# Mutating a nanobody against a bacterial NIPSNAP family protein

The site on this bacterial NIPSNAP family protein posed a problem of mixed chemistry. Acidic and basic side chains lay close together, among nonpolar patches and exposed strand backbone. A binder had to cover these groups while compensating for the water it displaced and limiting repulsion between like charges.

Target sequence: MTAMSERIFELRTYVTNPGKLAALHRRFREHTLGLFERHGMEVVGFFTPTEGPDAERTLIYLLAFPDRATADQAWQNFRTDPDWIKAKDESEVDGPLMERIESQFLDPTDYSPVR

Starting nanobody (VHH): QVQLVESGGGLVQAGGSLRLSCAASGFTIGVDEIRWYRQAPGKEREWVAAIILERGRTYYADSVKGRFTISRDNAKNTVYLQMNSLKPEDTAVYYCNVEKEDDYDHYRTYWGQGTQVTVSA

Modelled complex:
């Protein structure tokens, strides 16, 4: 009997302003990971590009959710969390960390080992 | 669809003033963070100012503190950058940006096309 349900994934690409990648990593270690856990946002992995024009300013990560409605609610809860708002404010007193953000929701293929 | 359009750039003498506009369409400014950046020829794009609209807080790069003021007009769905005491080193293309979901619920940063500011000695 197959008890699996398909999860959805979100691939997020953060490109920081010059010189801000270390501060972004610190915010993730000190605040964002705990807030993701609080709001039920499962992290699949964090990566940095090995090469490319923006590799030294880029963080790529993959989240998993049970479905899209859950993802939308989790992000809403995360974005309005006072602890997140405080962490973002404090990390950005000398300007925003991010130059640009992209995200894309993904369905796993039937051959994907991560499902 | 989310769109930002900058305007108000031009040629101005050192010591003069300009007001840039960042007009938003496809969303209503109200809880967003709107940021201004600039890019001079041959240089990396640098952040200039930000307004966090929900909290009304403003932030400025050291190079423009005391000279530039960011503000908003919610009725016009527009953010402004008032630039006073302009210097030749302020010469750049100025951009605004915002992070929003697109029509496919992909979260991304939207940039305007930019407006040129040239400050002559």
């Amino acid at each position: 009997m197959t008890a699996m349900s398909e999860r959805i994934f979100e691939l997020r690409t953060y490109v920081t302003n010059p010189g801000k990648l270390a501060a972004l990593h610190r915010r993730f270690r000190e605040h964002t990971l705990g807030l993701f856990e609080r709001h039920g946002m499962e992290v699949v992995g964090f990566f940095t590009p090995t090469e490319g024009p923006d590799a030294e300013r880029t963080l790529i990560y993959l989240l998993a959710f049970p479905d899209r409605a859950t993802a939308d609610q989790a992000w809403q809860n995360f974005r309005t969390d006072p602890d997140w708002i405080k962490a973002k404010d404090e990390s950005e007193v000398d300007g925003p960390l991010m130059e640009r953000i992209e995200s894309q929701f993904l369905d796993p293929t039937d051959y994907s080992p991560v499902r | 669809q989310v769109q930002l359009v900058e305007s108000g750039g031009g040629l101005v003498q050192a010591g003069g003033s300009l007001r840039l506009s960042c007009a938003a369409s496809g969303f209503t400014i109200g809880v967003d963070e709107i940021r201004w950046y600039r890019q001079a020829p041959g240089k990396e794009r640098e952040w200039v100012a930000a307004i966090i609209l929900e909290r009304g807080r403003t932030y400025y790069a050291d190079s423009v503190k005391g000279r530039f003021t960011i503000s908003r007009d919610n009725a016009k769905n527009t953010v402004y950058l008032q630039m006073n005491s302009l210097k030749p080193e302020d010469t750049a293309v100025y951009y605004c940006n915002v992070e929003k979901e697109d029509d496919y619920d992909h979260y991304r940063t939207y940039w305007g096309q930019g407006t040129q500011v040239t400050v002559s000695a």

All structures and binding effects described here came from computation, and none was measured. Residues are numbered sequentially along each chain, not by an antibody scheme. Every mutation was in the binder, and each trial was compared with the baseline, the best design up to that point.

In the starting model, the binder's CDR3 loop ran along the target strand containing I101 and S103, and CDR2 faced the helix bearing target D89. CDR1 and the framework met the target loop around P96.

## Trial 1: R108Y

The CDR3 mutation R108Y was predicted to bind worse. The arginine had only grazed target I101 and E102, and the variant could not be placed reliably on the target, so its contacts were unknown. A rigid ring may have fitted poorly beside the strand, but the sparse original contacts did not explain the loss. The starting design remained the baseline.

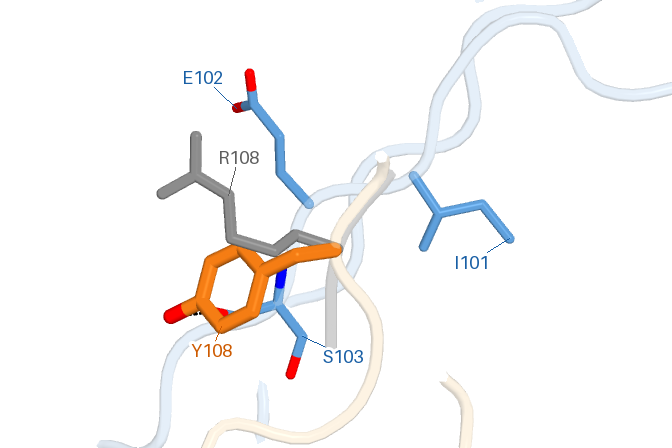
R108Y is shown near target I101, E102 and S103, with the old side chain gray, the new one orange and target residues blue. Dashes in these pictures mark polar contacts in a single prediction; the description keeps to bonds found in a majority of the models.

## Trial 2: R55G, H106R, Y107S

With R55G in CDR2 and H106R and Y107S in CDR3, predicted binding was weaker. Binder R55 had formed a salt bridge with target D89, while H106 had rested against target S103 and Q104. Binder Y107 had lain against target R79 and I101 and hydrogen-bonded through its backbone to S103. No dependable complex emerged, and the loss could not be assigned to any one mutation. The set was discarded.

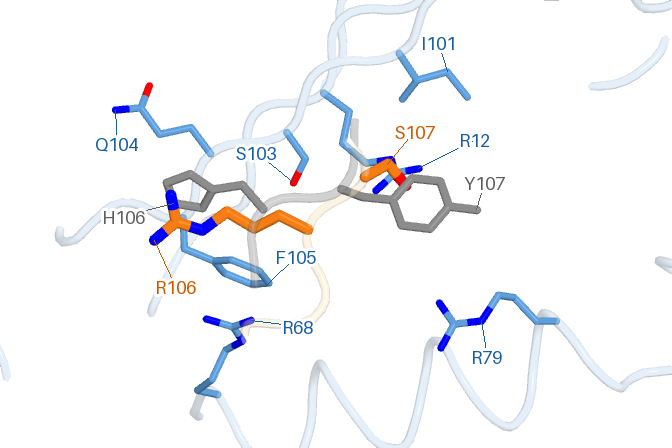
Y107S and H106R are shown with target residues including R79, I101, S103 and Q104.

## Trial 3: T109V

T109V, in CDR3, weakened predicted binding and was dropped. The threonine had sat against target R100 and bonded to the backbone of target I101 through both its main chain and its side chain. Valine has nearly the same shape but no hydroxyl. Although the variant's position was uncertain, the result suggested that the side-chain hydrogen bond helped hold CDR3 against the strand.

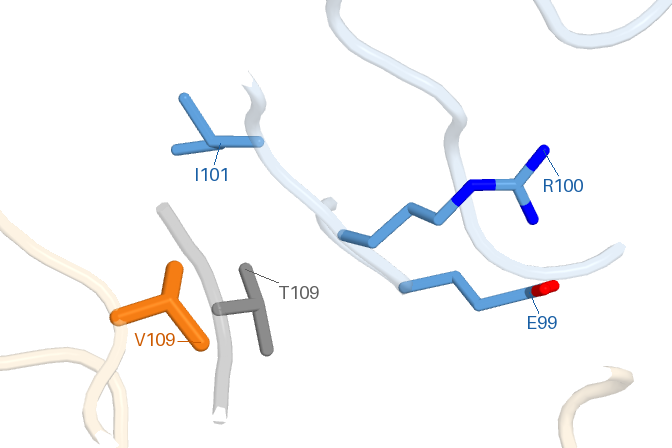
T109V is shown beside target E99, R100 and I101.

## Trial 4: R35L, D105Y, H106N

The variant carrying R35L, D105Y and H106N was predicted to bind worse. Binder R35, in CDR1, had leaned on target P96. In CDR3, D105 had formed a salt bridge with target R68, and H106 had touched target S103 and Q104. Losing the charge pair was one possible cause, but the mutations came together and gave no trustworthy model. None was kept.

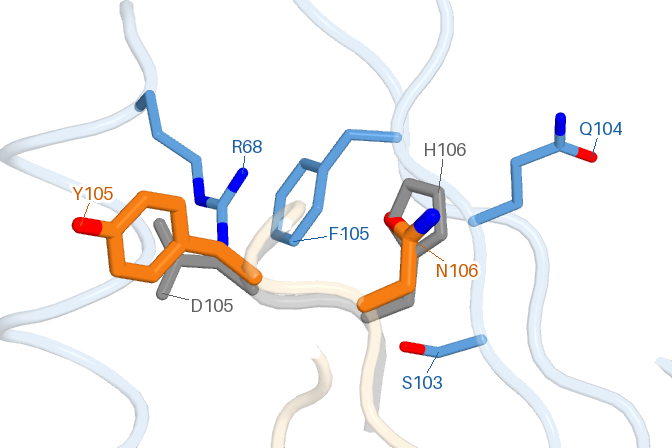
H106N and D105Y are shown with target R68, S103, Q104 and F105.

## Trial 5: R55Y

Predicted binding was weaker with R55Y alone. This CDR2 arginine had laid its chain against target I85 and paired its charge with D89. Tyrosine could offer nonpolar surface but no positive charge, so the missing salt bridge was a plausible cause. The variant's placement was too uncertain to confirm this, and the baseline stood.

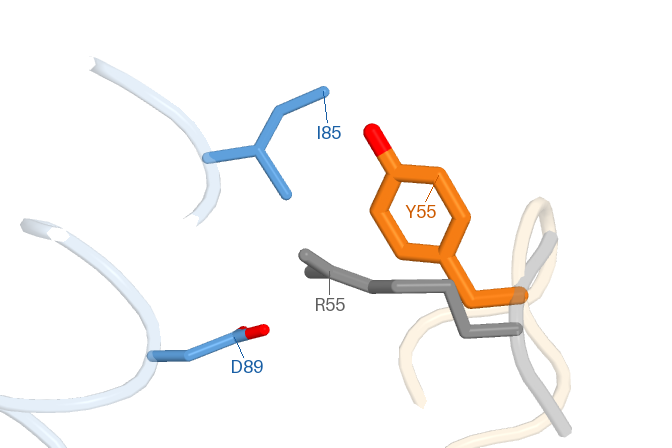
R55Y is shown next to target I85 and D89.

## Trial 6: R55K, R57F, Y107G

Together, R55K, R57F and Y107G gave weaker predicted binding. Both CDR2 arginines had formed salt bridges with target D89. Lysine preserved the charge at one position, whereas phenylalanine removed it at the other. Glycine also took away the CDR3 ring that had covered target R79 and I101. The binding mode was unresolved, lysine could not be judged separately, and the set was dropped.

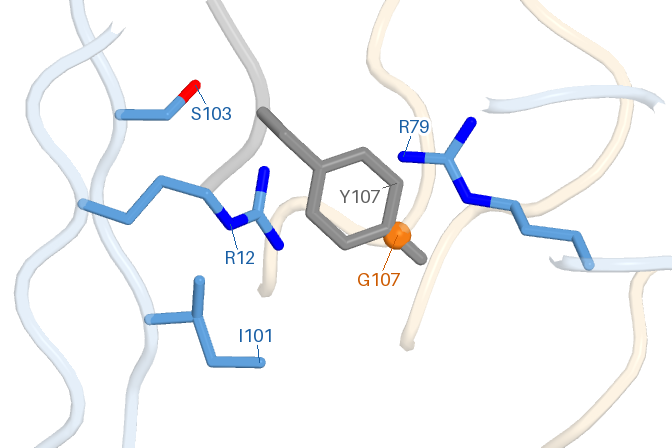
Y107G is shown with target R12, R79, I101 and S103, with the variant overlaid on the earlier design's pose.

## Trial 7: R55G, G56D, Y107V

The combination of R55G, G56D and Y107V was predicted to bind worse and was not kept. Binder G56 had made no persistent contact, but replacing it and R55 made CDR2 more negative near the acidic target D89. Valine also offered less reach toward target R79 and I101 than binder Y107 had. Either effect might have contributed, though no reliable structure was available to tell.

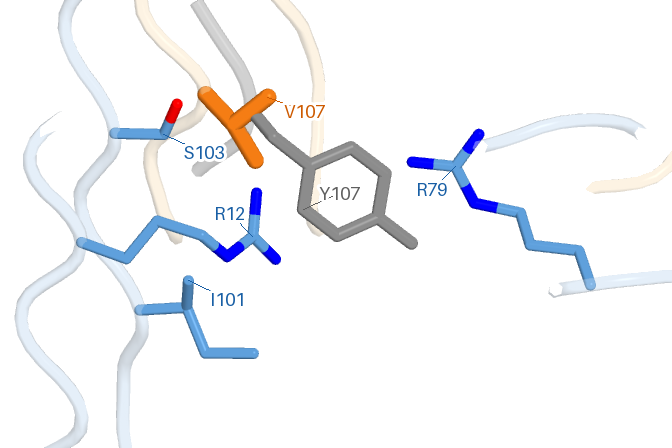
Y107V is shown among target R12, R79, I101 and S103.

## Trial 8: E33Q, E99P, Y107Q

E33Q, E99P and Y107Q jointly weakened predicted binding. Binder E33, in CDR1, had paired with target K88 while lying near the like-charged E92, so glutamine removed both an attraction and a repulsion. Binder E99 and Y107 had each touched target I101. Proline might have distorted the base of CDR3, but the variant found no clear position and the cause stayed open. The baseline was unchanged.

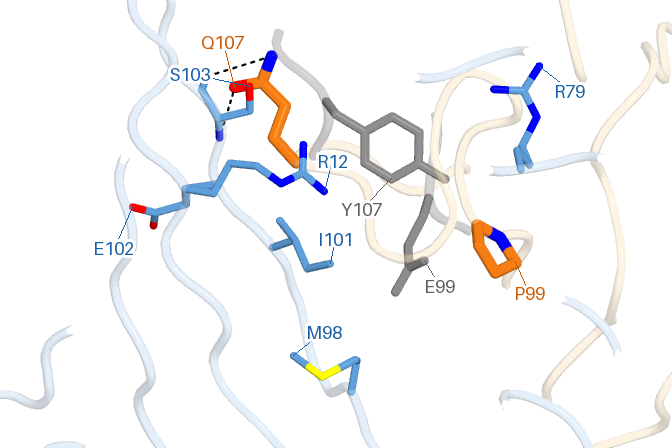
Y107Q and E99P are shown with target residues including R79, M98, I101 and S103.

## Trial 9: R55W

The single mutation R55W was predicted to bind worse and was discarded. Tryptophan, like tyrosine, offered a ring for target I85 but could not replace the salt bridge to D89. Its actual contacts were undetermined. The two aromatic substitutions together suggested that this helix suited a flexible, positive side chain better than added bulk.

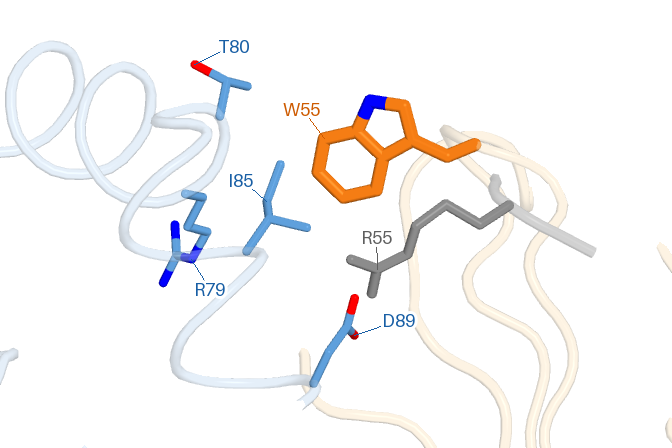
R55W is shown with target R79, T80, I85 and D89.

## Trial 10: T109F

Replacing binder T109 with phenylalanine made predicted binding weaker. As with valine, the hydroxyl that had bonded to the backbone of target I101 was gone, and the ring may also have crowded target R100. The model was inconclusive, but two nonpolar residues of very different size had now fared poorly here, consistent with a role for the hydroxyl. Threonine was retained.

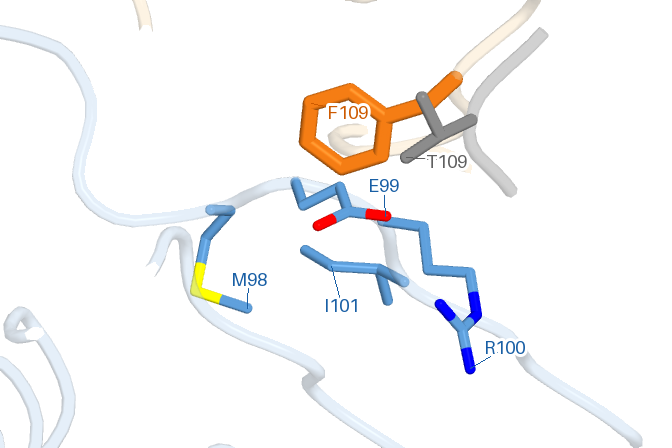
T109F is shown beside target M98, E99, R100 and I101.

## Trial 11: D105Q, Y107Q, R108V

Predicted binding fell with the CDR3 mutations D105Q, Y107Q and R108V. They removed the charge that had paired with target R68, the ring that had lain against target R79 and I101, and an arginine with only marginal contacts. The first two changes seemed likelier causes, but none was isolated and no credible complex resulted. The set was dropped.

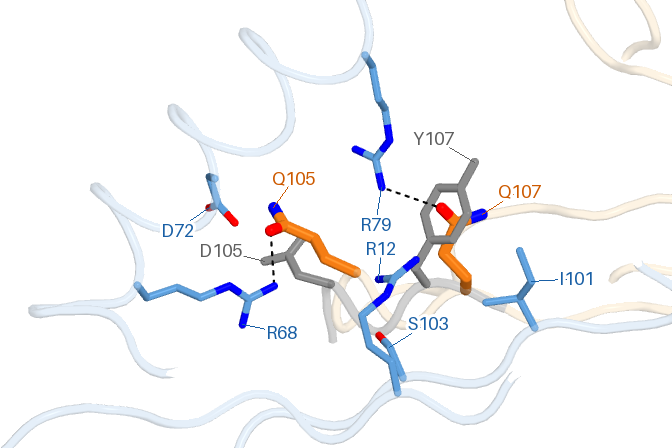
Y107Q and D105Q are shown with target residues including R68, D72, R79 and I101.

## Trial 12: R57Y, H106I, Y107D

A variant with R57Y, H106I and Y107D was predicted to bind worse. Binder R57 could no longer form its salt bridge with target D89, and isoleucine replaced the histidine beside target S103 and Q104. Aspartate could in principle pair with target R79, but would cover the nonpolar I101 poorly. The new contacts could not be established, and the baseline stood.

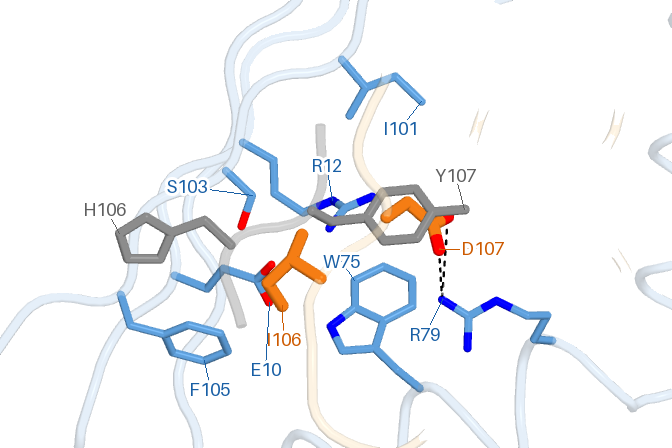
Y107D and H106I are shown with target residues including W75, R79, I101 and S103.

## Trial 13: R35W

For R35W, in CDR1, predicted binding was weaker. The arginine had rested on target P96. Aromatic rings often stack well on proline, yet this variant settled into no convincing arrangement. The original contact did not explain the result, although the position may have needed a flexible or polar side chain. Arginine was kept.

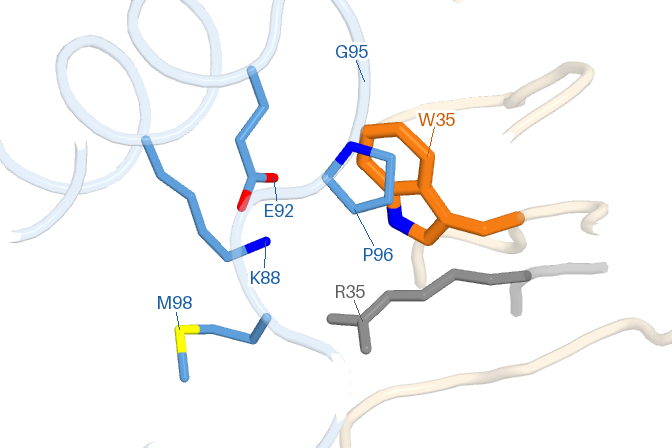
R35W is shown with target K88, E92, G95, P96 and M98.

## Trial 14: R55G, H106R, Y107V

R55G, H106R and Y107V were together predicted to bind worse and were discarded. The set differed from trial 2 only in having valine instead of serine at binder position 107, and its placement was likewise uncertain. Both sets removed the R55 salt bridge to target D89 and the ring over target R79 and I101, so neither revealed the effect of H106R itself.

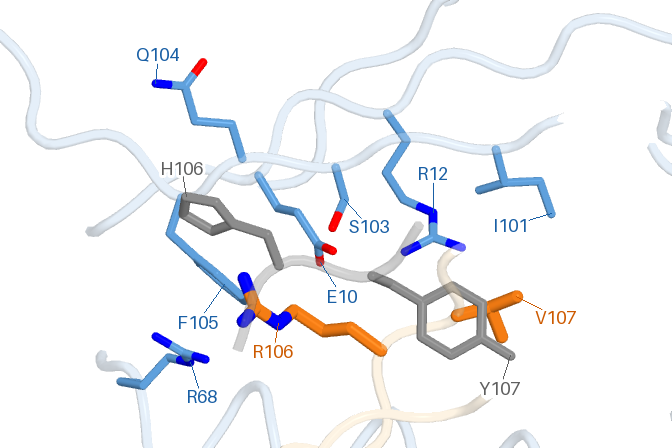
Y107V and H106R are shown with target residues including R12, I101, S103 and Q104.

## Trial 15: H106Y, Y107K, T109S

Weaker binding was predicted for H106Y, Y107K and T109S in combination. Serine kept a hydroxyl that might reach the backbone of target I101, but tyrosine added bulk near target S103, and lysine put a positive charge where the ring had met target R79. Repulsion was possible, though the complex was too poorly defined to show it. None was carried forward.

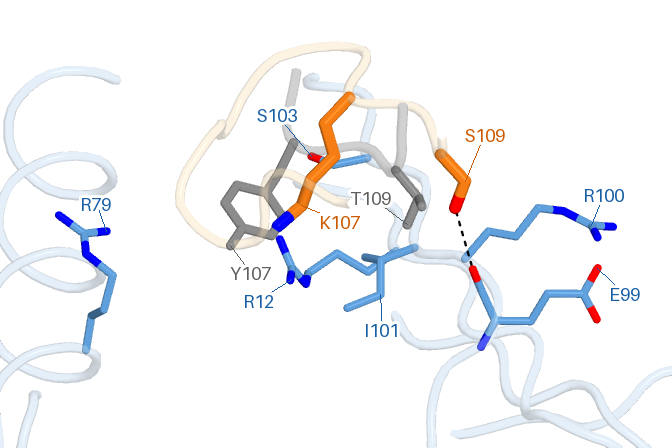
Y107K and T109S are shown with target residues including R79, R100, I101 and S103.

## Trial 16: Y104W, Y107D, T109V

The CDR3 set Y104W, Y107D and T109V was predicted to bind worse. Binder Y104 had only brushed target R68, whereas Y107 and T109 had both bonded to the target strand. T109V had already weakened predicted binding alone, so the result said little about the other two mutations. No reliable structure was obtained, and the starting design remained the baseline.

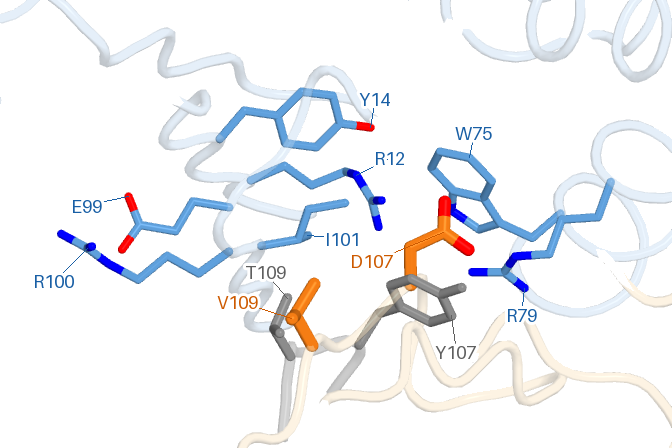
Y107D and T109V are shown with target residues including R79, R100 and I101, with the variant overlaid on the earlier design's pose.

## Trial 17: Y59W

The CDR2 mutation Y59W was predicted to bind better. The tyrosine had made only glancing contact with target D89, E92 and V93. Tryptophan formed a hydrogen bond to the backbone of target E92, presumably from its indole NH to the carbonyl. The gain probably came from giving a loosely engaged position a defined partner while leaving the neighboring arginines in place. This variant became the baseline.

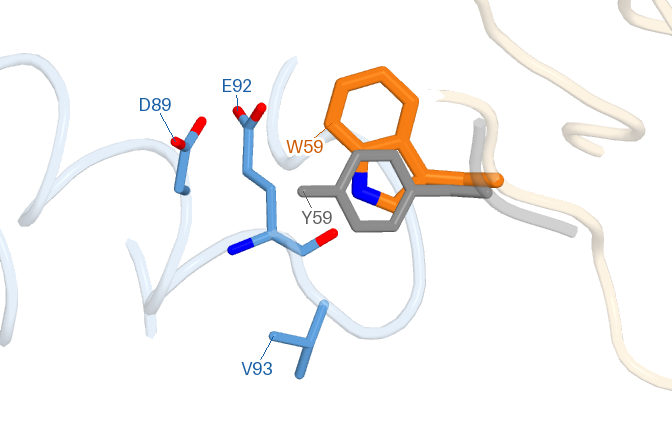
Y59W is shown beside target D89, E92 and V93.

## Trial 18: E99I, H106R, R108T

Adding E99I, H106R and R108T in CDR3 made predicted binding much stronger. Binder E99 had lain against target I101, whereas the isoleucine only skimmed target E99. At binder position 106, contact moved from target Q104 to S103. Binder R108 had formed a salt bridge with target E102 in the Y59W baseline, but the threonine had no lasting contact.

These local changes did not explain the gain, and the binder also shifted on the target. Binder Y107 and T109 lost their backbone pairing with target S103 and I101, respectively. Binder R35 took over from Y37 in bonding to the backbone of target M98. Target R79 gained a salt bridge from binder E101 and a hydrogen bond from the backbone of binder D102.

The improvement therefore probably reflected a better overall seating, and no single mutation could be credited. H106R had also appeared in trials 2 and 14, but this time R55 and Y107 were intact. All three mutations entered the baseline.

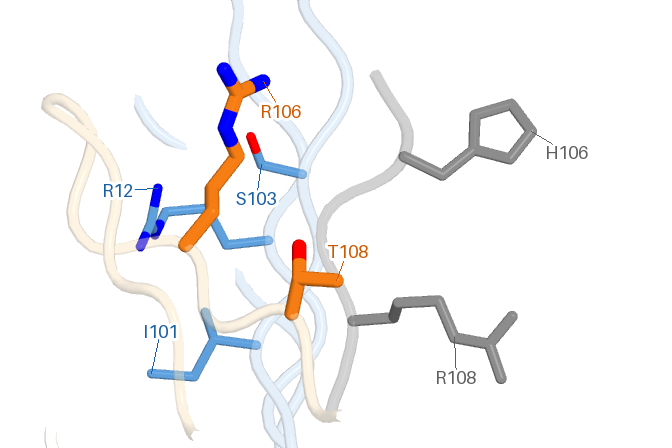
H106R and R108T are shown with target R12, I101 and S103, with the old binder overlaid on the new pose.

## Trial 19: E101Y

With E101Y in CDR3, the design was predicted to bind better. The glutamate had formed a salt bridge with target R79, whereas the tyrosine only lightly touched target R79 and K88. Elsewhere, binder R57 gained a hydrogen bond to the backbone of target D89, and W59 settled against target V93, while binder R45 lost its salt bridge with target E99. The tyrosine's own contacts did not account for the gain, which may have come from closer seating of CDR2. The mutation was kept.

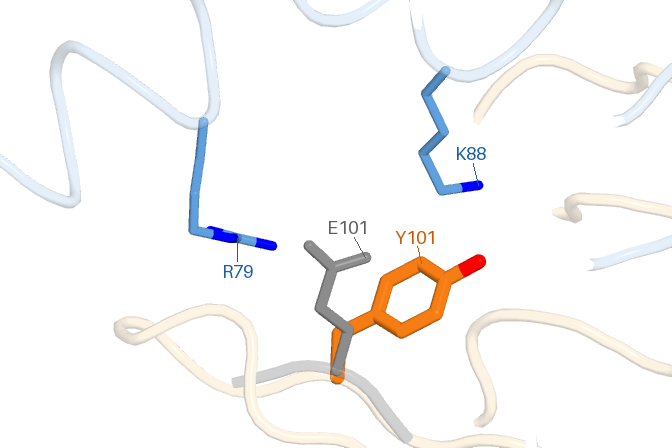
E101Y is shown near target R79 and K88.

## The final design

The best design carried Y59W, E99I, E101Y, H106R and R108T. It was predicted to bind much better than the starting nanobody, and its interface was modelled with confidence.

Final sequence: QVQLVESGGGLVQAGGSLRLSCAASGFTIGVDEIRWYRQAPGKEREWVAAIILERGRTWYADSVKGRFTISRDNAKNTVYLQMNSLKPEDTAVYYCNVIKYDDYDRYTTYWGQGTQVTVSA

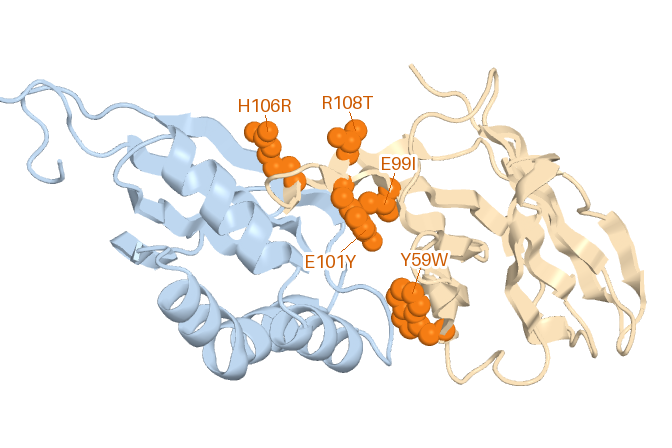
The whole final complex is shown with the target pale blue, the binder pale orange and the side chains that differ from the start as orange spheres.

## What the predictions favored at this site

At the target helix and adjoining loop, the predictions favored arginines at binder positions 55 and 57, both paired with target D89. Tryptophan suited binder position 59, where it bonded to the backbone of target E92 and covered V93 and P96. Binder R35 and W47 also enclosed target P96, with R35 reaching the backbone of M98, and binder Y37 bonded to target N17.

CDR3 supplied aromatic surface, charge and backbone bonds. Binder Y104 lay against target D72, W75 and F105 and hydrogen-bonded to R68 and D72. The acidic binder D105 now paired with target R79, and the long, polar R106 lay along target E102 and S103. Binder Y107 covered target M98, R100 and I101 and paired with the I101 backbone. Every variant lacking this tyrosine was predicted to bind worse, although it was never mutated alone.

In the starting pose, the predictions disfavored aromatic replacements at binder positions 35, 55 and 108 and nonpolar ones at 109. Salt bridges were not all equally valuable, since those of binder R108 and E101 were given up as predicted binding improved. The predictions favored keeping positive charge at target D89, placing rings over the nonpolar patches and supplying hydrogen-bond partners for exposed backbone.